Engineer: A loop glutamate, held by arginines and a tyrosine from the binder, marks this site. The target is a polymerase beta nucleotidyltransferase domain-containing protein from Runella, and the binder is a nanobody, numbered sequentially along its chain.

Target: MQSLTTIIQYLENSLFFQTYNLEKIGIFGSVAREEDANDLDLLIDGDPSDFKKWIQFKEKIEADLAIKVDIMFEKYADPIILYRAKKDLIYATRH

Starting nanobody: DVQLQASGGGSVQAGGSLRLSCVASQNISNALGLGWYRQVPGSQRERVALIYRDQIRYAGSVEGRFTISRDNAKNSIYLQMNNLKPEDSAVYYCRAVWTNDYWGQGTQVTVSS

Analyst: That glutamate is target E34, met by binder Y37, R47 and R95. All the structures and binding effects here come from computation, not measurement.

Engineer: The first round is N30Y/V97E. Binder N30 in CDR1 has no steady contact, and V97 in CDR3 rests on target T5. Does the pair leave binding intact?

Analyst: No, it is predicted to impair binding. No reliable pose emerges, so contacts can't show which mutation is responsible.

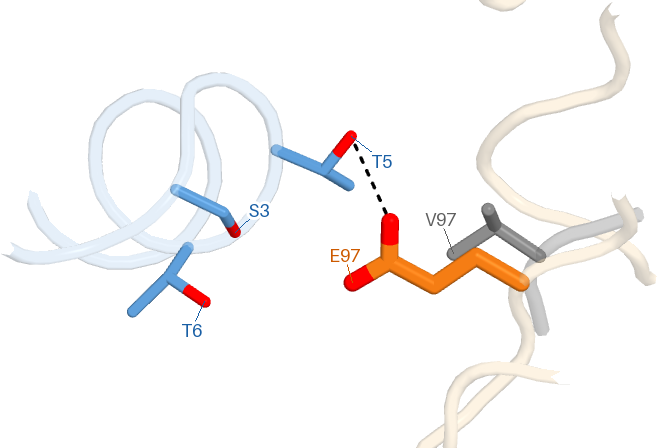
V97E near target S3, T5 and T6, with the old side chain gray, the new one orange and target residues blue. Each close-up shows one of several predicted models, with close polar atoms joined by dashes; the text counts only contacts that most of the models share.

Engineer: Binder Y52 in CDR2 lies against target I8 and hydrogen-bonds to E12. Rate Y52R as positive, negative or null for affinity.

Analyst: Negative, the prediction says, with no clear placement. Arginine could in principle pair with E12, but a long, charged chain may sit poorly beside nonpolar I8.

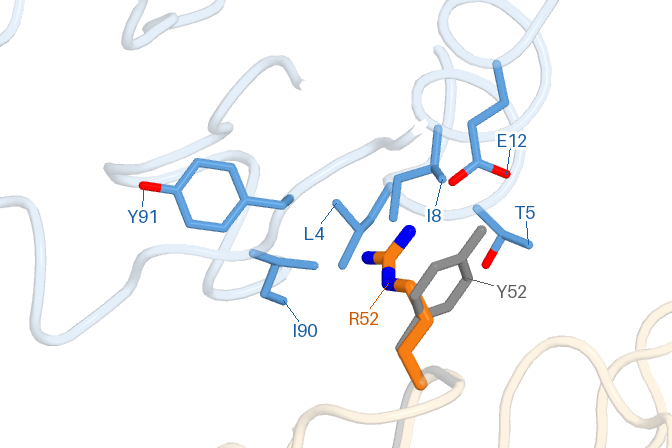
Y52R laid onto the earlier pose, near target I8, E12 and I90.

Engineer: Next door, binder R53 forms a salt bridge with target E12. Does R53Q help or hurt?

Analyst: It is expected to hurt. The pose is uncertain, but glutamine is neutral, so losing the attraction to E12 is a plausible cause.

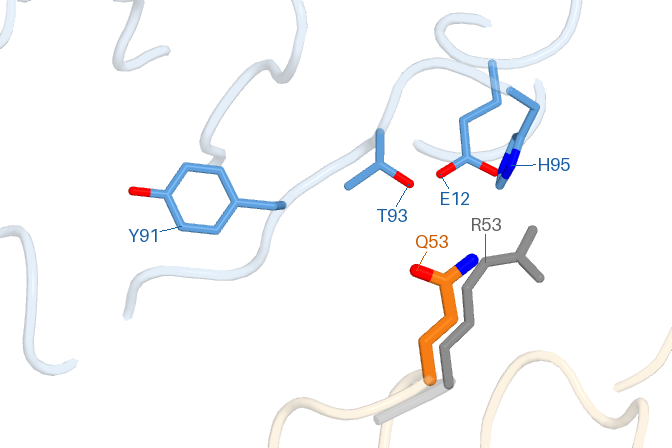
R53Q near target E12, Y91 and H95.

Engineer: Y52G removes the binder side chain that meets target I8 and E12. How does it stack up against the current lead, still the starting design?

Analyst: Behind it in predicted binding, and without a dependable pose. Glycine probably leaves I8 uncovered and may loosen CDR2.

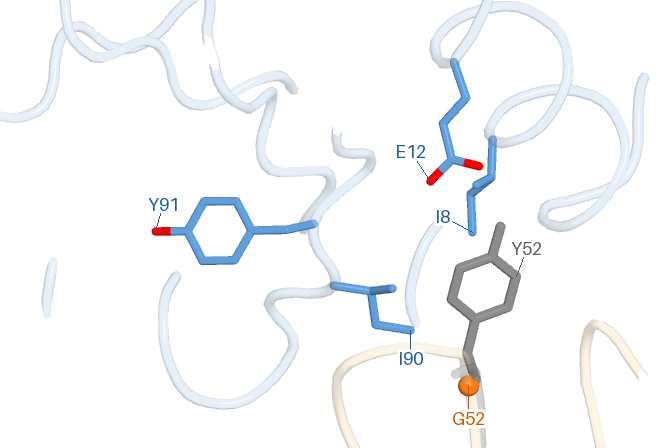
Y52G laid onto the earlier pose, near target I8 and E12.

Engineer: Now R53S/Q55I/W98N. Binder R53 pairs with target E12, Q55 lies on target I90 and Y91 and hydrogen-bonds to the Y91 backbone, and W98 grazes target Q9. Might this variant bind more poorly?

Analyst: Yes, poorer binding is expected, and its placement is unresolved. Serine lacks the charge and isoleucine the hydrogen-bonding amide. Either could matter, but this round doesn't separate the mutations.

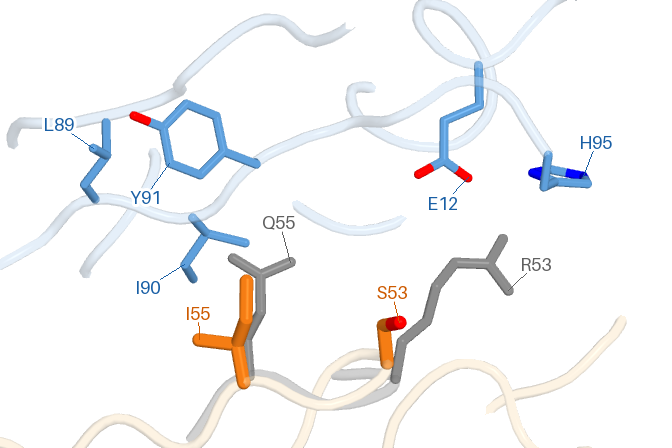
Q55I and R53S laid onto the earlier pose, near target E12, I90 and Y91.

Engineer: Does W98N alone, replacing that light touch on target Q9, leave binding intact?

Analyst: Yes, predicted binding is essentially untouched. The backbone of binder N98 hydrogen-bonds to Q9. That points to the CDR2 mutations for the previous loss. With no gain, W98 stays.

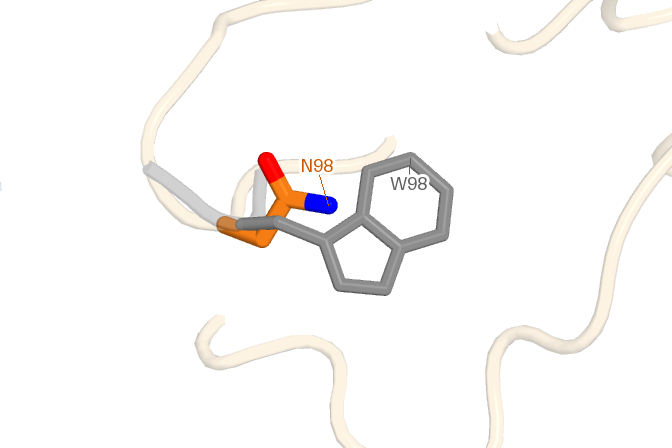
W98N, with no target residue close enough to draw.

Engineer: Binder L50 skims target L4 and I90. Binder Q55 and R57 both lean on I90, and hydrogen-bond to the target backbone at Y91 and L89 respectively. How would you rate L50R/Q55L/R57Y for affinity?

Analyst: Most likely negative, as computed, with no trustworthy pose. Disturbing those backbone bonds could be costly, as could putting a charge beside nonpolar L4 and I90.

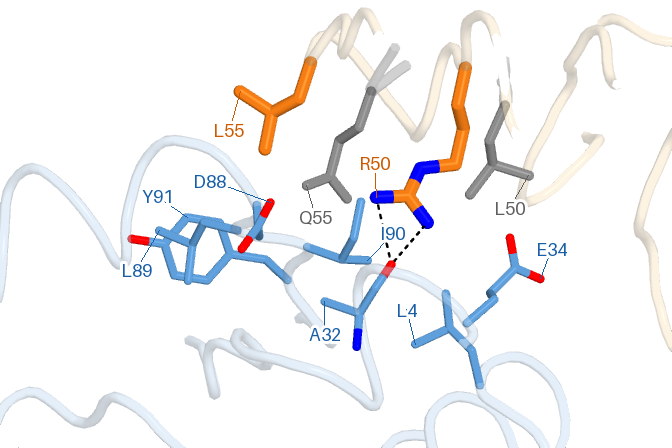
L50R and Q55L near target L4, E34, I90 and Y91.

Engineer: Neither S29 nor N30 in the binder has a steady target contact. Does S29P/N30Y help or hurt?

Analyst: It hurts predicted binding, and there is no settled pose to explain why. N30Y is shared with the first losing round, which makes it a suspect, though it isn't isolated.

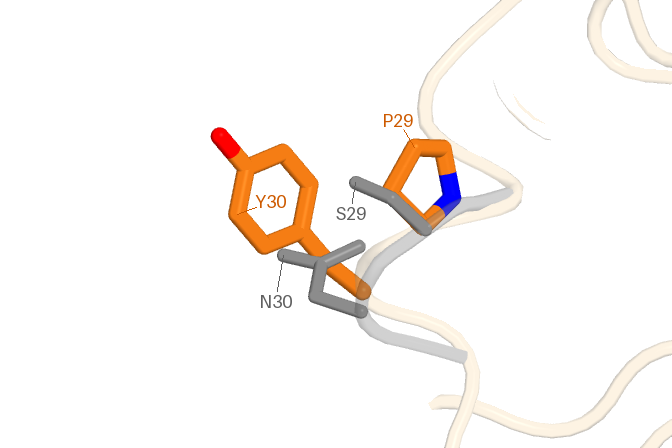
S29P and N30Y, with no target residue close enough to draw.

Engineer: In S29P/G33V/V97E, binder S29 and G33 start without steady contacts, while V97 rests on target T5. How does it compare with the current lead?

Analyst: Ahead in predicted binding, so all three mutations carry forward. Binder V33 now sits against T5, and E97 keeps its T5 packing while hydrogen-bonding to target S3 and T5. Binder L50 settles onto target I90, while L32 loses its packing on Q9, as do Y37 and R47 on E34.

Valine probably fills space that glycine leaves empty, and a carboxylate suits hydroxyl-bearing partners, although E97 comes close to the like charge of target E34. No single mutation gets the credit. Since S29P and V97E are tolerated here, suspicion of N30Y grows.

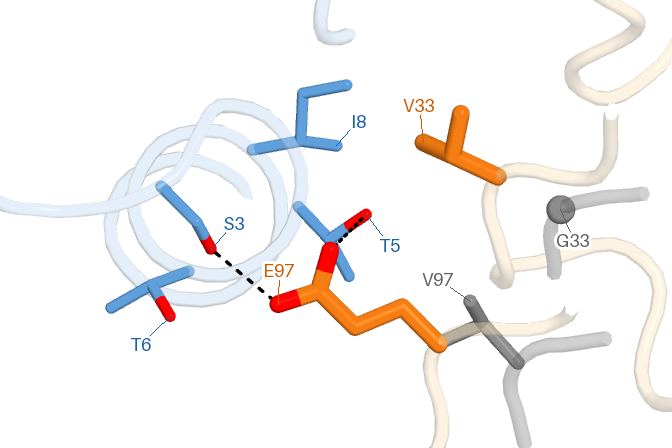
V97E and G33V near target S3, T5 and I8.

Engineer: On that lead, binder V33 touches target T5, L50 touches I90, and Y52 meets I8 and E12. Would you expect V33G/L50V/Y52D to bind more poorly?

Analyst: Yes, far poorer binding is expected, with no reliable placement. Every side chain shrinks, probably stripping away packing, and aspartate may also repel target E12.

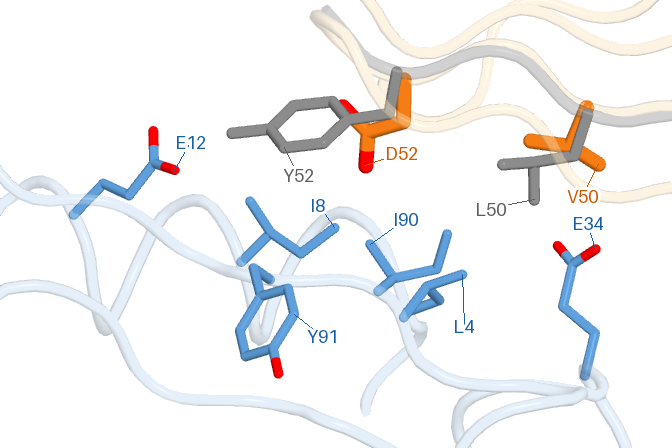
Y52D and L50V laid onto the earlier pose, near target I8, E12 and I90.

Engineer: Binder L32 now only brushes target Q9, V33 sits on T5, and E97 bonds to S3 and T5. Does binding survive L32H/V33A/E97F?

Analyst: Yes, it is modelled as about the same, so the current lead stays. H32 still brushes Q9 and A33 hardly reaches T5, but F97 lies across T5 and Q9. Binder Y37 and R47 regain packing on target E34, and Y52 replaces L50 against I90. The added packing may offset the lost hydrogen bonds, as may removing a negative charge near E34.

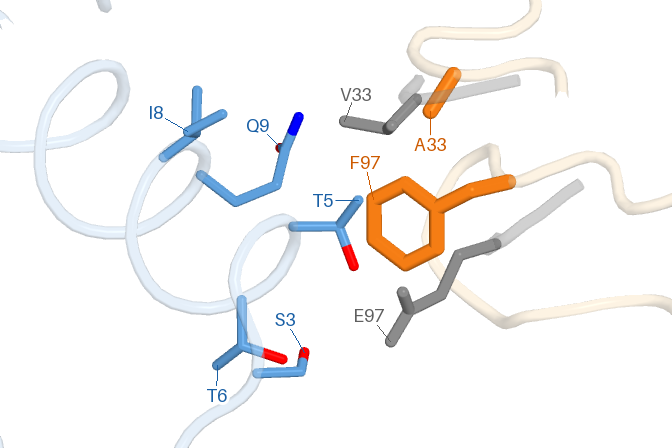
E97F and V33A near target S3, T5 and Q9.

Engineer: Back to binder Y52, against target I8 and E12. Is Y52N positive, negative or null?

Analyst: Most likely null, by the prediction, and it isn't kept. N52 just grazes I8 and loses the E12 bond. Binder V33 gains packing on target L4 and a backbone hydrogen bond to T5, while E97 trades its S3 bond and T5 packing for a bond to the T5 backbone. So the ring is dispensable in this lead. Contacts around T5 may compensate, or asparagine may simply fit better than arginine or glycine.

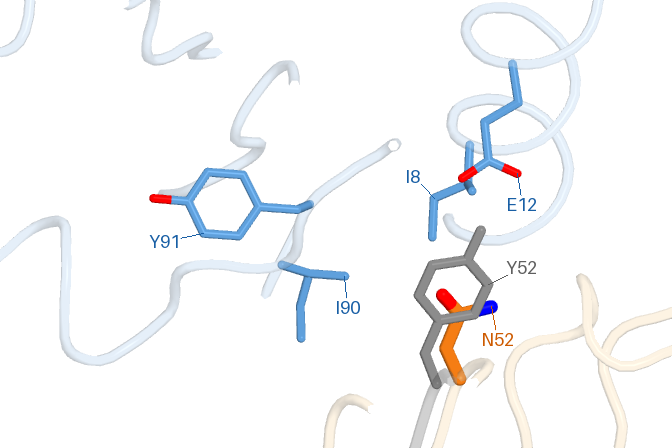
Y52N near target I8, E12 and I90.

Engineer: L50Y/R53H/E97S changes the binder residues that rest on target I90, pair with E12, and bond to S3 and T5, respectively. Help or hurt?

Analyst: It is predicted to hurt. Y50 reaches target L4 as well as I90, S97 holds T5 but not S3, and the binder's W98 backbone bonds to Q9. H53 has no steady contact. The lost salt bridge may contribute, which fits R53Q, but the other mutations could share the blame.

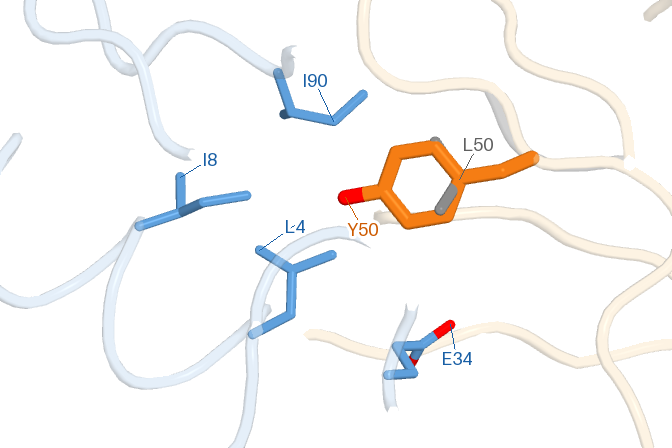
L50Y near target L4, I8, E34 and I90.

Engineer: Binder L32 is at the edge of target Q9, and T99 has no steady contact. Where does L32F/T99S stand against the current lead?

Analyst: Far ahead in predicted binding, and it becomes the current lead. Yet F32 has no steady target contact, and S99 only skims Q9. The gains are elsewhere: binder W98 now presses on target T5 and I8, and Y37 packs against E34 again. The pair may reshape CDR1 and CDR3 so that the broad tryptophan ring lies on the target helix, though neither mutation is isolated. Binder L50 loses its I90 packing and R53 its E12 salt bridge, so that bridge isn't essential in every design.

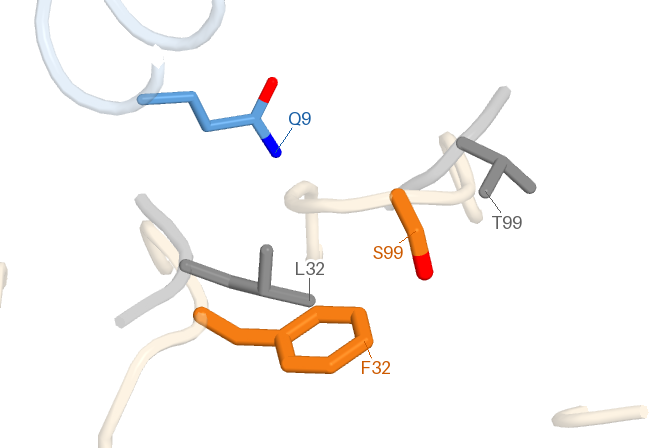
L32F and T99S with target Q9.

Engineer: Next is L50K/E97L/W98F. Binder L50 lightly touches target L4, E34 and I90. Binder E97 packs and hydrogen-bonds at T5, and W98 covers T5, I8 and Q9, its backbone bonded to Q9. Might binding be poorer?

Analyst: Yes, it is expected to be much poorer, and no convincing pose emerges. Leucine can't make glutamate's hydrogen bond, phenylalanine offers a smaller ring, and lysine brings charge near L4 and I90. Any of these could contribute.

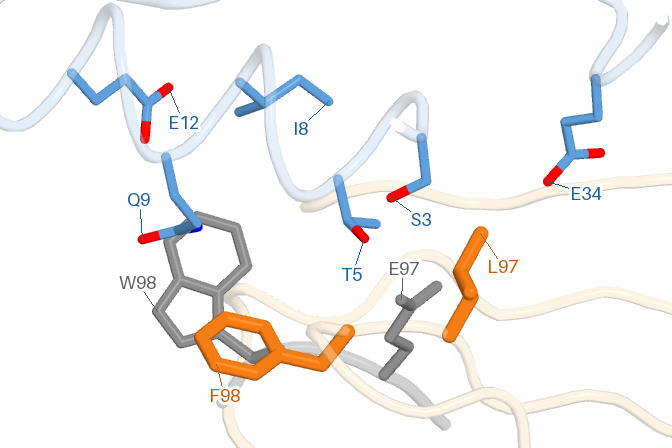
W98F and E97L near target T5, I8 and Q9.

Engineer: Binder N100 in CDR3 makes no lasting contact with the target. Does N100G leave binding intact?

Analyst: Yes, and it is predicted to improve it, so the mutation is kept. G100 has no steady contact either, so contacts don't explain the gain. Glycine might ease a backbone turn near W98.

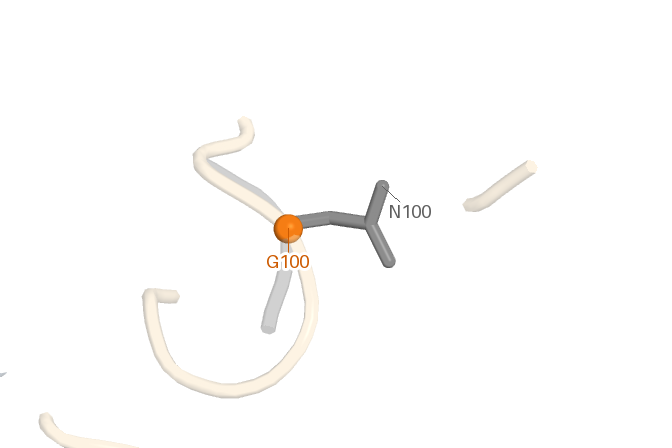
N100G, with no target residue close enough to draw.

Engineer: Which design comes out best overall?

Analyst: The one carrying S29P/L32F/G33V/V97E/T99S/N100G, with a confidently modelled interface and far better predicted binding than the start.

Final nanobody: DVQLQASGGGSVQAGGSLRLSCVASQNIPNAFVLGWYRQVPGSQRERVALIYRDQIRYAGSVEGRFTISRDNAKNSIYLQMNNLKPEDSAVYYCRAEWSGDYWGQGTQVTVSS

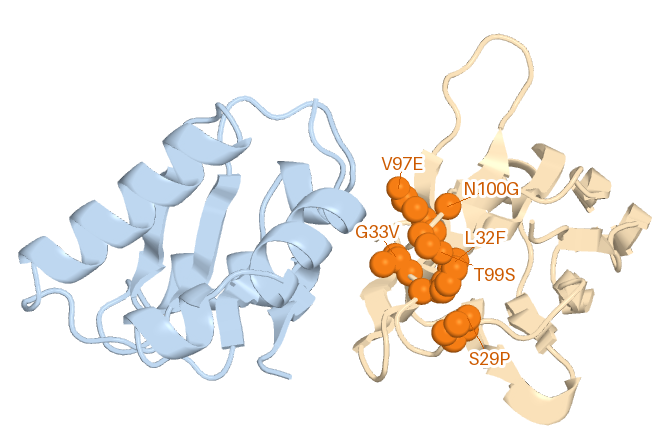
The final complex, with the target pale blue, the binder pale orange and side chains that differ from the start as orange spheres.

Engineer: What does this target want from a binder?

Analyst: The predictions favor covering the target helix at T5, I8 and Q9. The best design uses a small hydrophobic V33, the large aromatic W98, and E97 as a hydrogen-bond partner for T5, though phenylalanine at 97 is tolerated in one combination. Binder Y52 adds contact with I8 and E12, and asparagine can stand in for it on an improved lead.

Target E34 is met by positive charge from binder R47 and R95 and a hydrogen bond from Y37, though no round varies those. Along the target's L89 to Y91 stretch, the long polar Q55 and R57 supply both packing and bonds to the backbone. The predictions also favor F32 with S99, and G100, perhaps for loop shape.

They disfavor replacing binder R53, even though its salt bridge doesn't persist, and putting arginine or glycine at 52. On weaker evidence, from combined mutations only, they also argue against N30Y, Y52D, positive charge at 50, hydrophobic replacements for Q55, and E97L with W98F.